Mutating a minibinder against a putative DNA primase

The target is a putative DNA primase from Parachlamydiales.

Target sequence: MKYIKESHRSINTLKLKELIDPIDFYSDEGHDVETRKKGEWKSGGLCPFHNDRKAGSFFISSSNGAFKCFSCGASGGDVIAYTQKKYELPFLEACQRLSKKWGAYE

Starting binder sequence: QTELERALSLSPAEQKRYIVYAQANVKAANEVLDILDERGPGNPRVRRRVRRERRMYRRILRRLMQ

The predicted pose of the binder on its target:
């Protein structure tokens, strides 16, 4: 790959988010995503951001990967924000983690 | 202190973006309430928090869209 001389590691967040289906993402993260109900928002099982013992407070968007916990207030607008918060990563490192796992670059 | 006061202090351009954001949150709250209603009588505190958040965004929308 020495012919690729881009001085910038281009992080194409739009492509990254387009390649990652939110339901597949949250299921892969270990969430018990409930998909019976029609609509954008789904139950996401237990919240990973507080000591949650009973499902019913954590929800995710199947359209854009947003998440919200109505017990602890944790929220974010996409799977990148989720990854940043869960793994305590800066934006670029969260994008890199997602790119590696979901094959979103080359 | 309040999210309404913060929303009213935004520039006109920021307020337009906030309207879209607030509308999305009302829609999300409506969908979450439907999920909670289907599950029966669990989670009354979660239901109250969802309704409180929906009420807050509805109040903001009424002020910003007038």
């Amino acid at each position: 790959m020495k012919y690729i001389k881009e001085s910038h590691r281009s992080i194409n967040t739009l492509k990254l988010k387009e390649l990652i289906d939110p339901i597949d993402f949250y299921s892969d993260e270990g969430h018990d995503v409930e998909t019976r109900k029609k609509g954008e928002w789904k139950s996401g099982g237990l919240c990973p951001f507080h000591n949650d013992r009973k499902a019913g407070s954590f929800f995710i968007s199947s359209s854009n990967g947003a998440f919200k916990c109505f017990s602890c207030g944790a929220s974010g607008g996409d799977v990148i924000a989720y990854t940043q918060k869960k793994y305590e990563l800066p934006f670029l490192e969260a994008c890199q983690r997602l790119s590696k796992k979901w094959g979103a670059y080359e | 202190q309040t999210e309404l006061e913060r929303a009213l202090s935004l520039s006109p351009a920021e307020q337009k973006r906030y309207i879209v954001y607030a509308q999305a949150n009302v829609k999300a709250a409506n969908e979450v309430l439907d999920i909670l209603d289907e599950r029966g009588p669990g989670n009354p505190r979660v239901r109250r928090r969802v309704r409180r958040e929906r009420r807050m965004y509805r109040r903001i929308l009424r002020r910003l869209m007038q």

All structures and effects described here are predictions from a model and may not reflect real binding.

1. The binder takes Asp34 to Gln, Asn43 to Tyr, Val46 to Ser and Val50 to Tyr. On the target, Asp34 grazes Lys37 and Asn43 grazes Gly56, while Val46 rests on Ser57 and Val50 on Phe70. Should these mutations be made, recognition is predicted to deteriorate sharply from the starting design, our reference. No reliable pose emerges; replacing both small hydrophobic valines may spoil the fit.

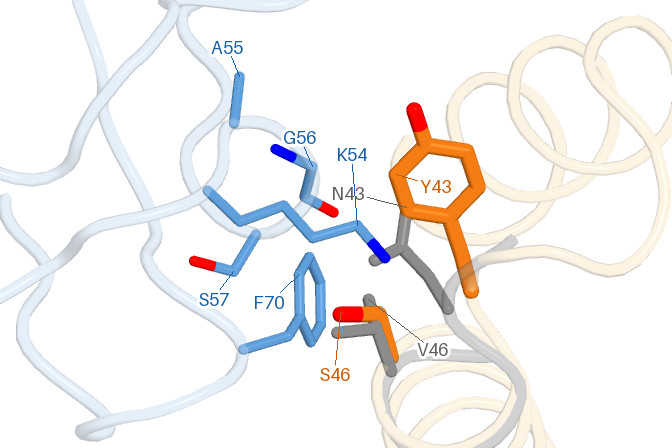
Val46 to Ser and Asn43 to Tyr, overlaid on the reference pose near Gly56, Ser57 and Phe70, with old side chains gray, new ones orange and target residues blue. In every panel, a dashed line is a polar contact in that particular model; only those that persist from model to model count as bonds in the text.

2. Next come Ala28 to Gly, Leu36 to Phe, Asn43 to His and Glu53 to Asp. The original residues respectively meet the target's Trp41, Phe59, Gly56 (lightly) and Lys68 (through a salt bridge). The prediction is that this set probably impairs binding severely. The binder cannot be placed with confidence, though glycine could loosen its helix and aspartate could fall short of the lysine.

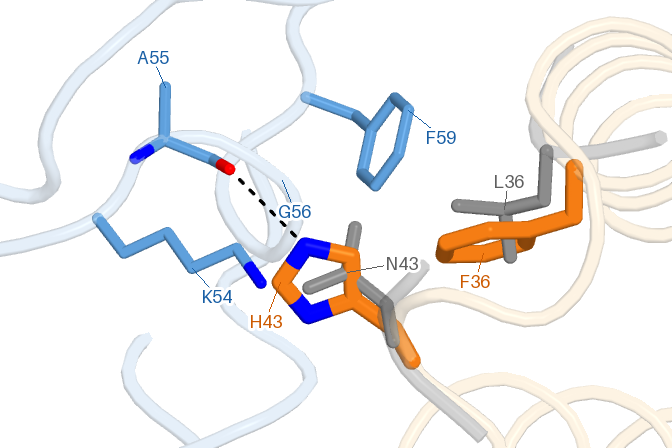
Asn43 to His and Leu36 to Phe, with the target's Gly56 and Phe59.

3. The mutations are Glu31 to Pro, Glu38 to Lys, Arg49 to Ile and Glu53 to Arg. Glu31 hydrogen-bonds to the target backbone at Glu40 and Trp41, as Arg49 does at Phe70 and Ser71; Glu38 and Glu53 meet the target's Lys37 and Lys68. The model makes this likely a far poorer binder than the reference. Its position is uncertain, plausibly because it surrenders those hydrogen-bonding groups and puts positive charge beside the lysines.

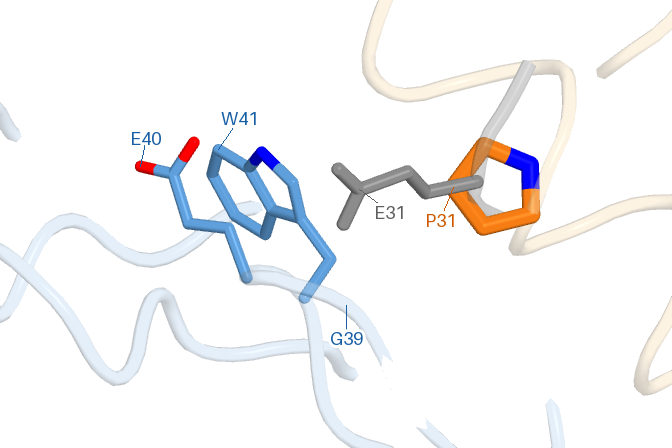
Glu31 to Pro, with the target's Gly39, Glu40 and Trp41.

4. Arg17 to Lys and Ala24 to Ser alter binder residues with no lasting hold on the target. Should both be made, recognition is expected to continue essentially unaltered. The new residues make no steady contact either, which presumably explains the tolerance. The reference stays.

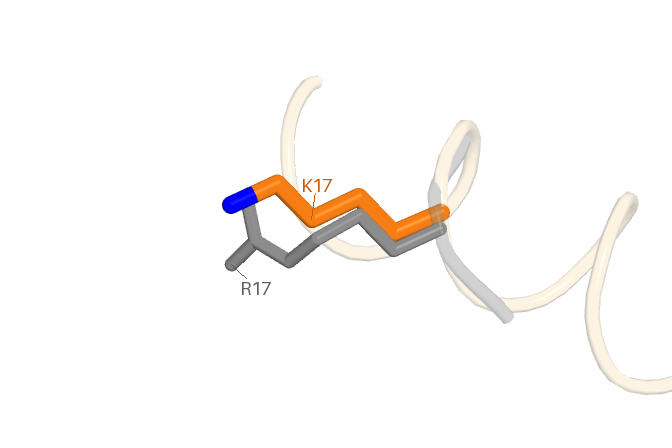
Arg17 to Lys, with no target residue near enough to draw.

5. This trial combines Ala28 to Gly, Asp34 to Ala, Glu38 to Tyr and Arg49 to Phe. Ala28 sits on the target's Trp41, both acids lie by its Lys37, and Arg49 bonds to its backbone. As modelled, the combination probably impairs binding greatly. All the new residues merely brush the target, and the binder's Lys27 and Arg39 lose their polar links to Glu40 and Ser43. A phenyl ring cannot supply arginine's hydrogen bonds, which may be part of the cost.

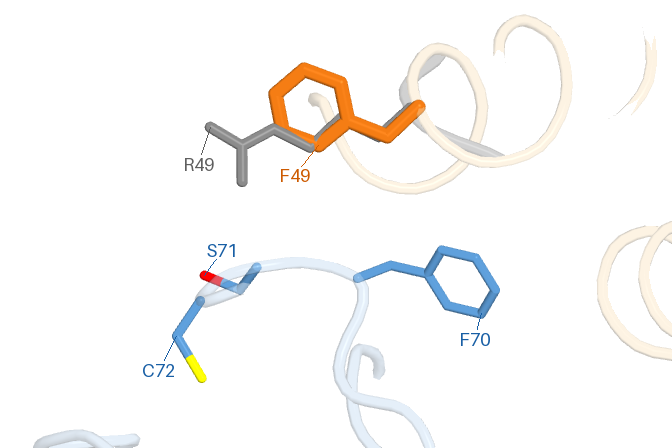
Arg49 to Phe, with the target's Phe70, Ser71 and Cys72.

6. Ala28 to Pro and Glu38 to Met replace residues lying against the target's Trp41 and Lys37. The computed result is likely a much poorer binder. Both contacts survive, and the binder's Asp34 and Glu53 even gain packing, so the contacts do not explain it. Proline may strain the helix, and methionine removes a charge complementary to Lys37.

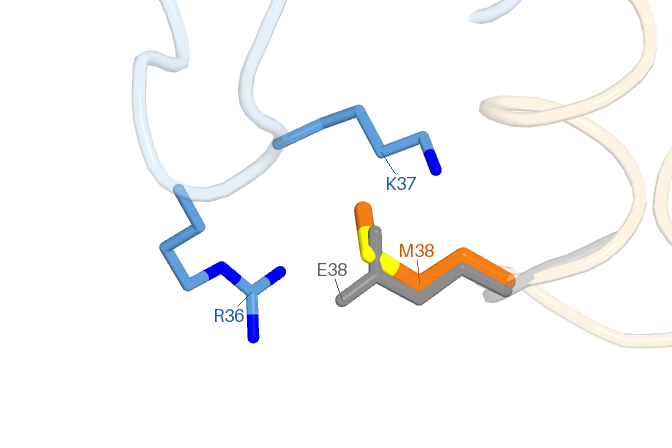
Glu38 to Met, with the target's Arg36 and Lys37.

7. Here the binder receives Glu31 to Val, Asp34 to Tyr, Leu36 to Phe and Arg39 to Tyr. The outgoing residues respectively engage the target's Gly39–Trp41 stretch, Lys37 (lightly), Phe59 and Ser43. Should these changes be made, predicted recognition will deteriorate badly. No dependable complex forms in the model; valine's inability to take over Glu31's hydrogen bonds is one possible cause.

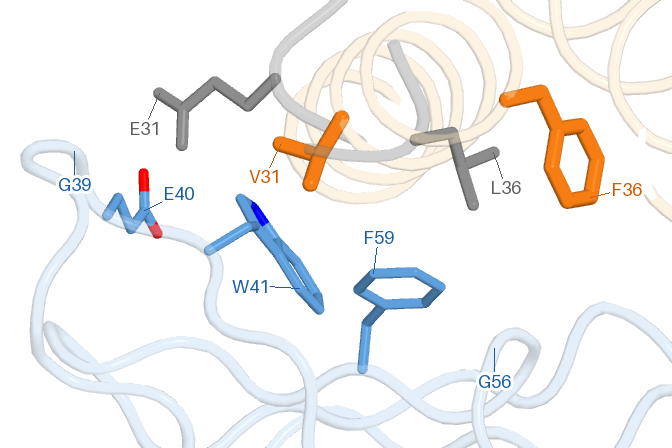
Glu31 to Val and Leu36 to Phe, with the target's Gly39, Glu40, Trp41 and Phe59.

8. Lys27 to Glu and Glu31 to Asp both concern the target's Glu40: Lys27 forms a salt bridge with it, and Glu31 bonds to its backbone while sitting near its like charge. The pair probably makes little difference to predicted binding and is not kept. Glu27 loses contact, but Asp31 retains the backbone bonds and avoids the close charge pairing. Either the bridge matters little or the effects offset each other.

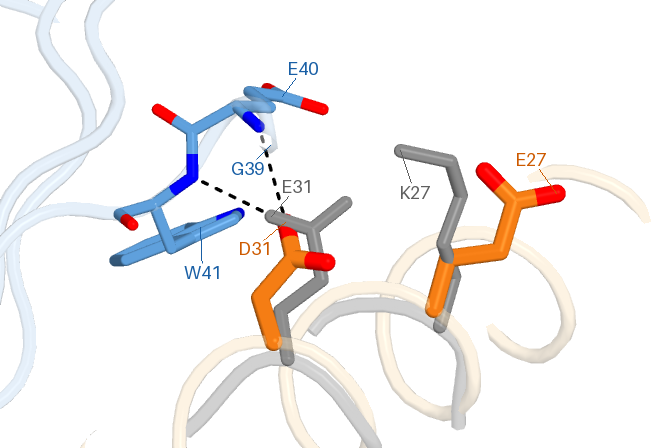
Glu31 to Asp and Lys27 to Glu, with the target's Gly39, Glu40 and Trp41.

9. The mutations are Ile35 to Val and Arg49 to Ser. Ile35 nestles among the target's Lys37, Lys42 and Phe59, and Arg49 bonds to the backbone of its Phe70 and Ser71. By prediction, this is likely a poorer binder than the reference. Val35 misses Lys42, Ser49 bonds only to Phe70, and the binder's Arg39 lets go of Ser43. Both replacements seem short of reach.

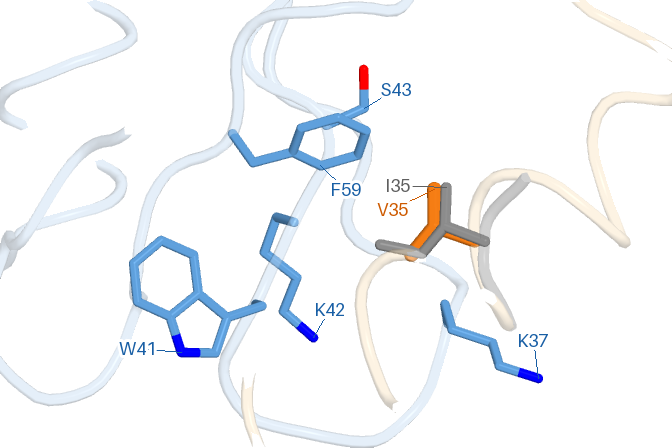
Ile35 to Val, with the target's Lys37, Lys42 and Phe59.

10. The mutations are Val32 to Ile and Glu38 to Asp. Val32 lies against the target's Phe59 and Phe70, and Glu38 against its Lys37. Should both be made, recognition is predicted to improve, and this variant becomes the reference. Ile32 now also reaches Trp41, while Asp38 and the unchanged Asp34 form salt bridges with Lys37; Arg49 loses its packing on Ser71. Fuller occupation of the aromatic patch and better charge pairing could each contribute.

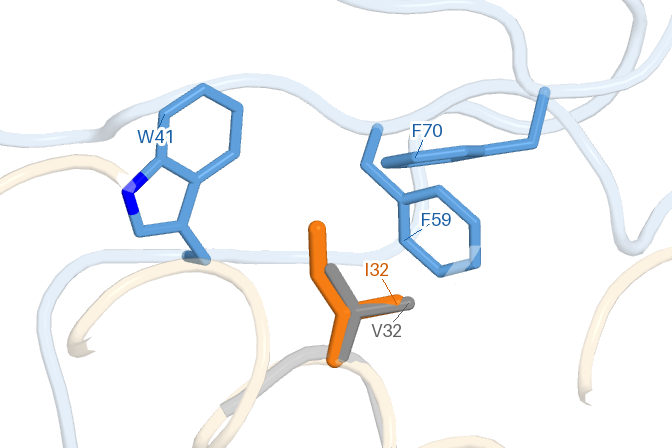
Val32 to Ile, with the target's Trp41, Phe59 and Phe70.

11. Ala28 to Leu, Ile32 to Met, Asp34 to Gln and Arg49 to Val follow. Ala28 and Ile32 cover the target's aromatic patch, Asp34 pairs with its Lys37, and Arg49 bonds to its backbone. In the model these probably impair binding heavily. The pose is unresolved; leucine may crowd Trp41, while glutamine gives up a charge and valine gives up hydrogen bonding.

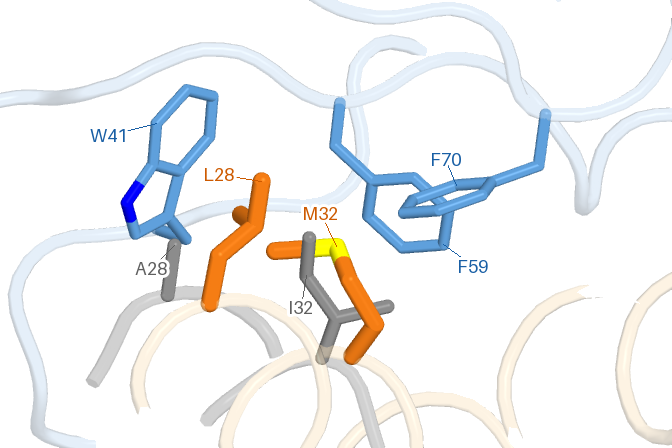
Ile32 to Met and Ala28 to Leu, with the target's Trp41, Phe59 and Phe70.

12. This trial brings Asn25 to Gln, Arg39 to Thr, Glu53 to Phe and Arg59 to Glu. Arg39 hydrogen-bonds to the target's Ser43 and Glu53 pairs with its Lys68; the others have no steady partner. The prediction is for a likely better binder, and all four mutations pass into the new reference. Only Phe53 holds steady contact, lying on Lys68 and Phe70. Its nonpolar packing may outweigh the lost polar bonds, although its contribution is not isolated.

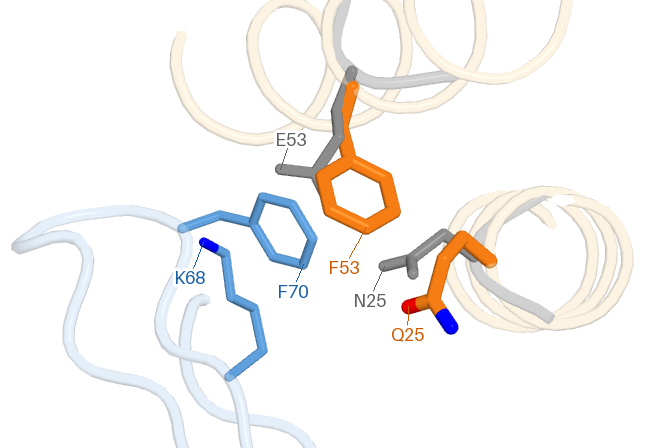
Glu53 to Phe and Asn25 to Gln, with the target's Lys68 and Phe70.

13. Now the binder takes Ile32 to Trp, Ile35 to Asp, Arg45 to Phe and Val46 to Ser. Both isoleucines press on the target's Phe59 and its surroundings, Val46 meets its Ser57, and Arg45 has no regular contact. Should these be made, recognition is expected to deteriorate steeply. No trustworthy pose results. Tryptophan may be too bulky here, and aspartate would put a charge against a hydrophobic surface.

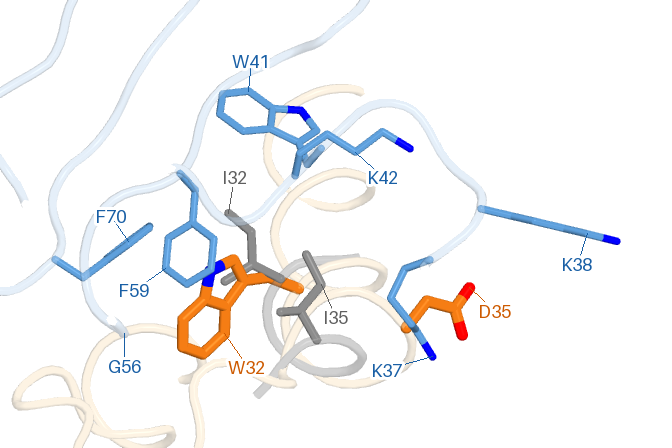
Ile32 to Trp and Ile35 to Asp, overlaid on the reference pose near the target's Trp41, Phe59 and Phe70.

14. Arg49 to Asn and Phe53 to Leu change residues that both rest on the target's Phe70, with Arg49 also bonding to the Phe70–Ser71 backbone and Phe53 covering Lys68. Together they probably impair modelled binding. Asn49 misses Ser71, as serine did, Leu53 misses Lys68, and the binder's Lys27 loses its salt bridge. The smaller side chains apparently span too little of this surface.

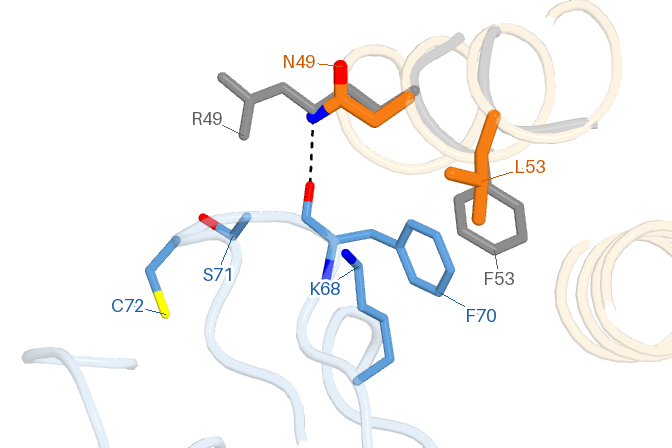
Arg49 to Asn and Phe53 to Leu, with the target's Lys68, Phe70 and Ser71.

15. The set is Lys27 to Tyr, Glu31 to Met, Ile35 to Ala and Asp38 to Glu. Lys27 and Asp38 pair with the target's Glu40 and Lys37, Glu31 bonds to its backbone, and Ile35 reaches its Lys37, Lys42 and Phe59. The model indicates a likely much poorer binder, with no convincing placement. Lost hydrogen bonds at position 31 and a gap at 35 are reasonable suspects.

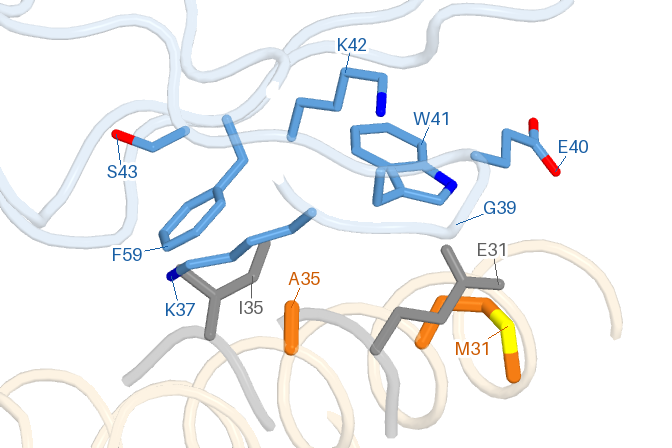
Glu31 to Met and Ile35 to Ala, with the target's Lys37, Glu40, Trp41 and Phe59.

16. Here we have Glu31 to Ser, Ile32 to Trp, Val46 to Trp and Val50 to Tyr. Glu31 holds the target backbone, Ile32 fills its aromatic patch, and the valines meet its Ser57 and Phe70. Should all be made, predicted recognition will deteriorate greatly. The binder docks differently: Trp32 meets Trp41, Lys68, Ser75 and Gly76, Trp46 lies along Phe70–Gly73, and Ser31 and Tyr50 make only glancing contact. The large rings presumably cannot fit the original arrangement.

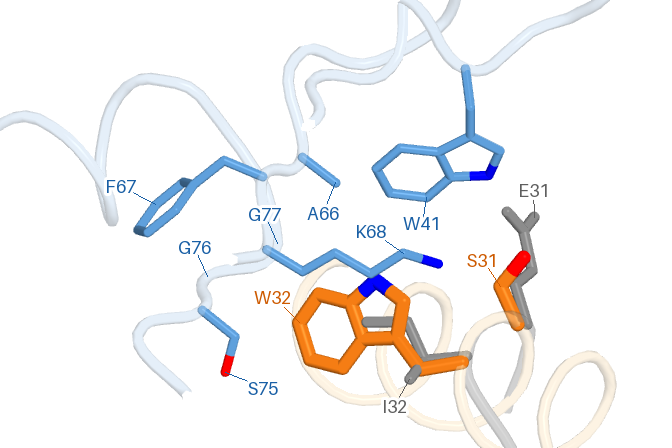
Ile32 to Trp and Glu31 to Ser, with the old binder overlaid on the new pose near the target's Trp41, Lys68 and Ser75.

17. Glu31 to Gln and Asp34 to Tyr replace an acid bonded to the target backbone and another paired with its Lys37. The calculation suggests this probably impairs binding. Gln31 keeps the hydrogen bonds but loses packing on Gly39 and Glu40, Tyr34 only leans on Lys37, and the binder's Lys27 parts from Glu40. The backbone bonds alone seem insufficient, and losing negative charge near Lys37 may matter.

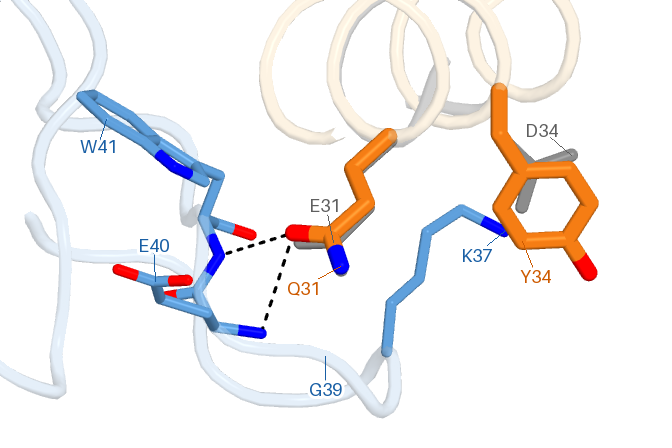
Glu31 to Gln and Asp34 to Tyr, with the target's Lys37, Gly39, Glu40 and Trp41.

18. Leu36 to Ala and Val46 to Glu alter residues resting on the target's Phe59 and Ser57. As computed, this is likely a far poorer binder than the reference. Ala36 no longer reaches the target, Glu46 still meets Ser57, and the binder's Ile35 slips off Lys37. Uncovering Phe59 and bringing a charge into a packed site could both be costly.

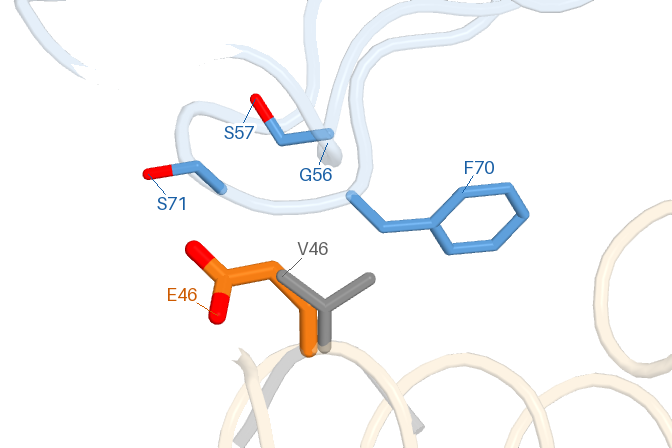
Val46 to Glu, with the target's Gly56, Ser57 and Phe70.

19. The mutations are Ala28 to Asp and Ile35 to Val. Ala28 touches the target's Trp41, and Ile35 its Lys37, Lys42 and Phe59. Should both be made, recognition is predicted to deteriorate drastically. Asp28 hydrogen-bonds to Trp41 but sits near Glu40's like charge, and Val35 keeps only Phe59. The binder's Gln25 gains a bond to Lys68, yet Lys27 and Asp34 lose their salt bridges. Repulsion and thinner packing probably outweigh the new bonds.

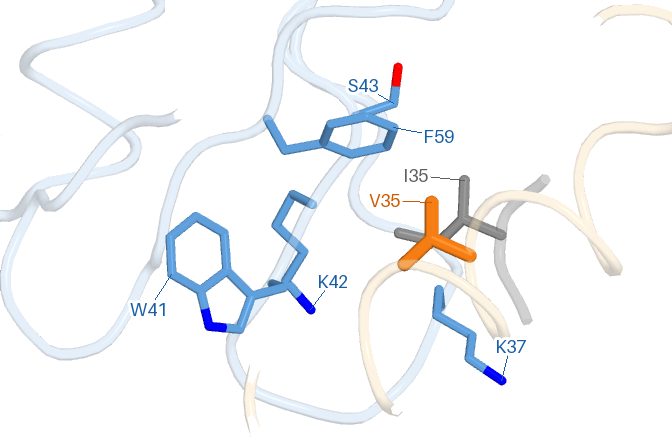
Ile35 to Val, with the target's Lys37, Lys42 and Phe59.

The best design is that of trial 12, which also carries the mutations of trial 10. It has a confidently modelled interface and is predicted to bind far better than the start.

Final binder sequence: QTELERALSLSPAEQKRYIVYAQAQVKAANEILDILDDTGPGNPRVRRRVRRFRRMYREILRRLMQ

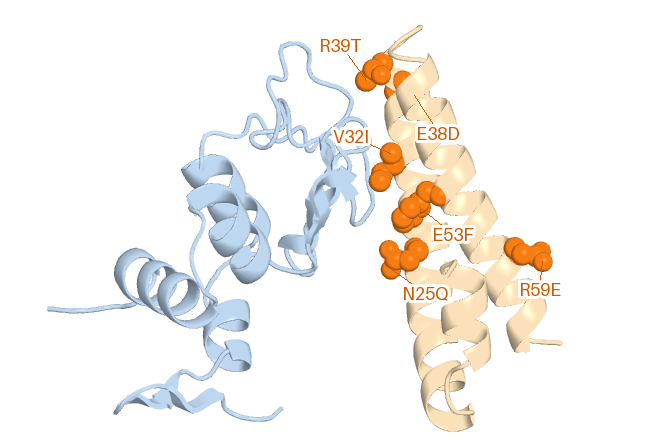
The final complex, target pale blue and binder pale orange, with side chains that differ from the start as orange spheres.

The predictions favor a close hydrophobic fit over the target's Trp41, Phe59 and Phe70. On the binder's second helix, that means a small Ala28, isoleucines at 32 and 35, and Leu36. On the third, it means compact valines at 46 and 50, and Phe53 lying across the target's Lys68 and Phe70.

Around this core, they favor an acid at binder position 31 for the target backbone at Glu40 and Trp41, aspartates at 34 and 38 for its Lys37, and the long Arg49 for its Phe70–Ser71 backbone. The polar links made by the binder's Lys27 and Arg39 appear more negotiable.

The predictions disfavor proline or glycine in the contact helix, bulky rings at binder positions 32, 46 and 50, shorter side chains at 35, 36 and 49, and acids at 28, 35 and 46. Every trial changed several residues at once, so these preferences for individual positions remain inferences.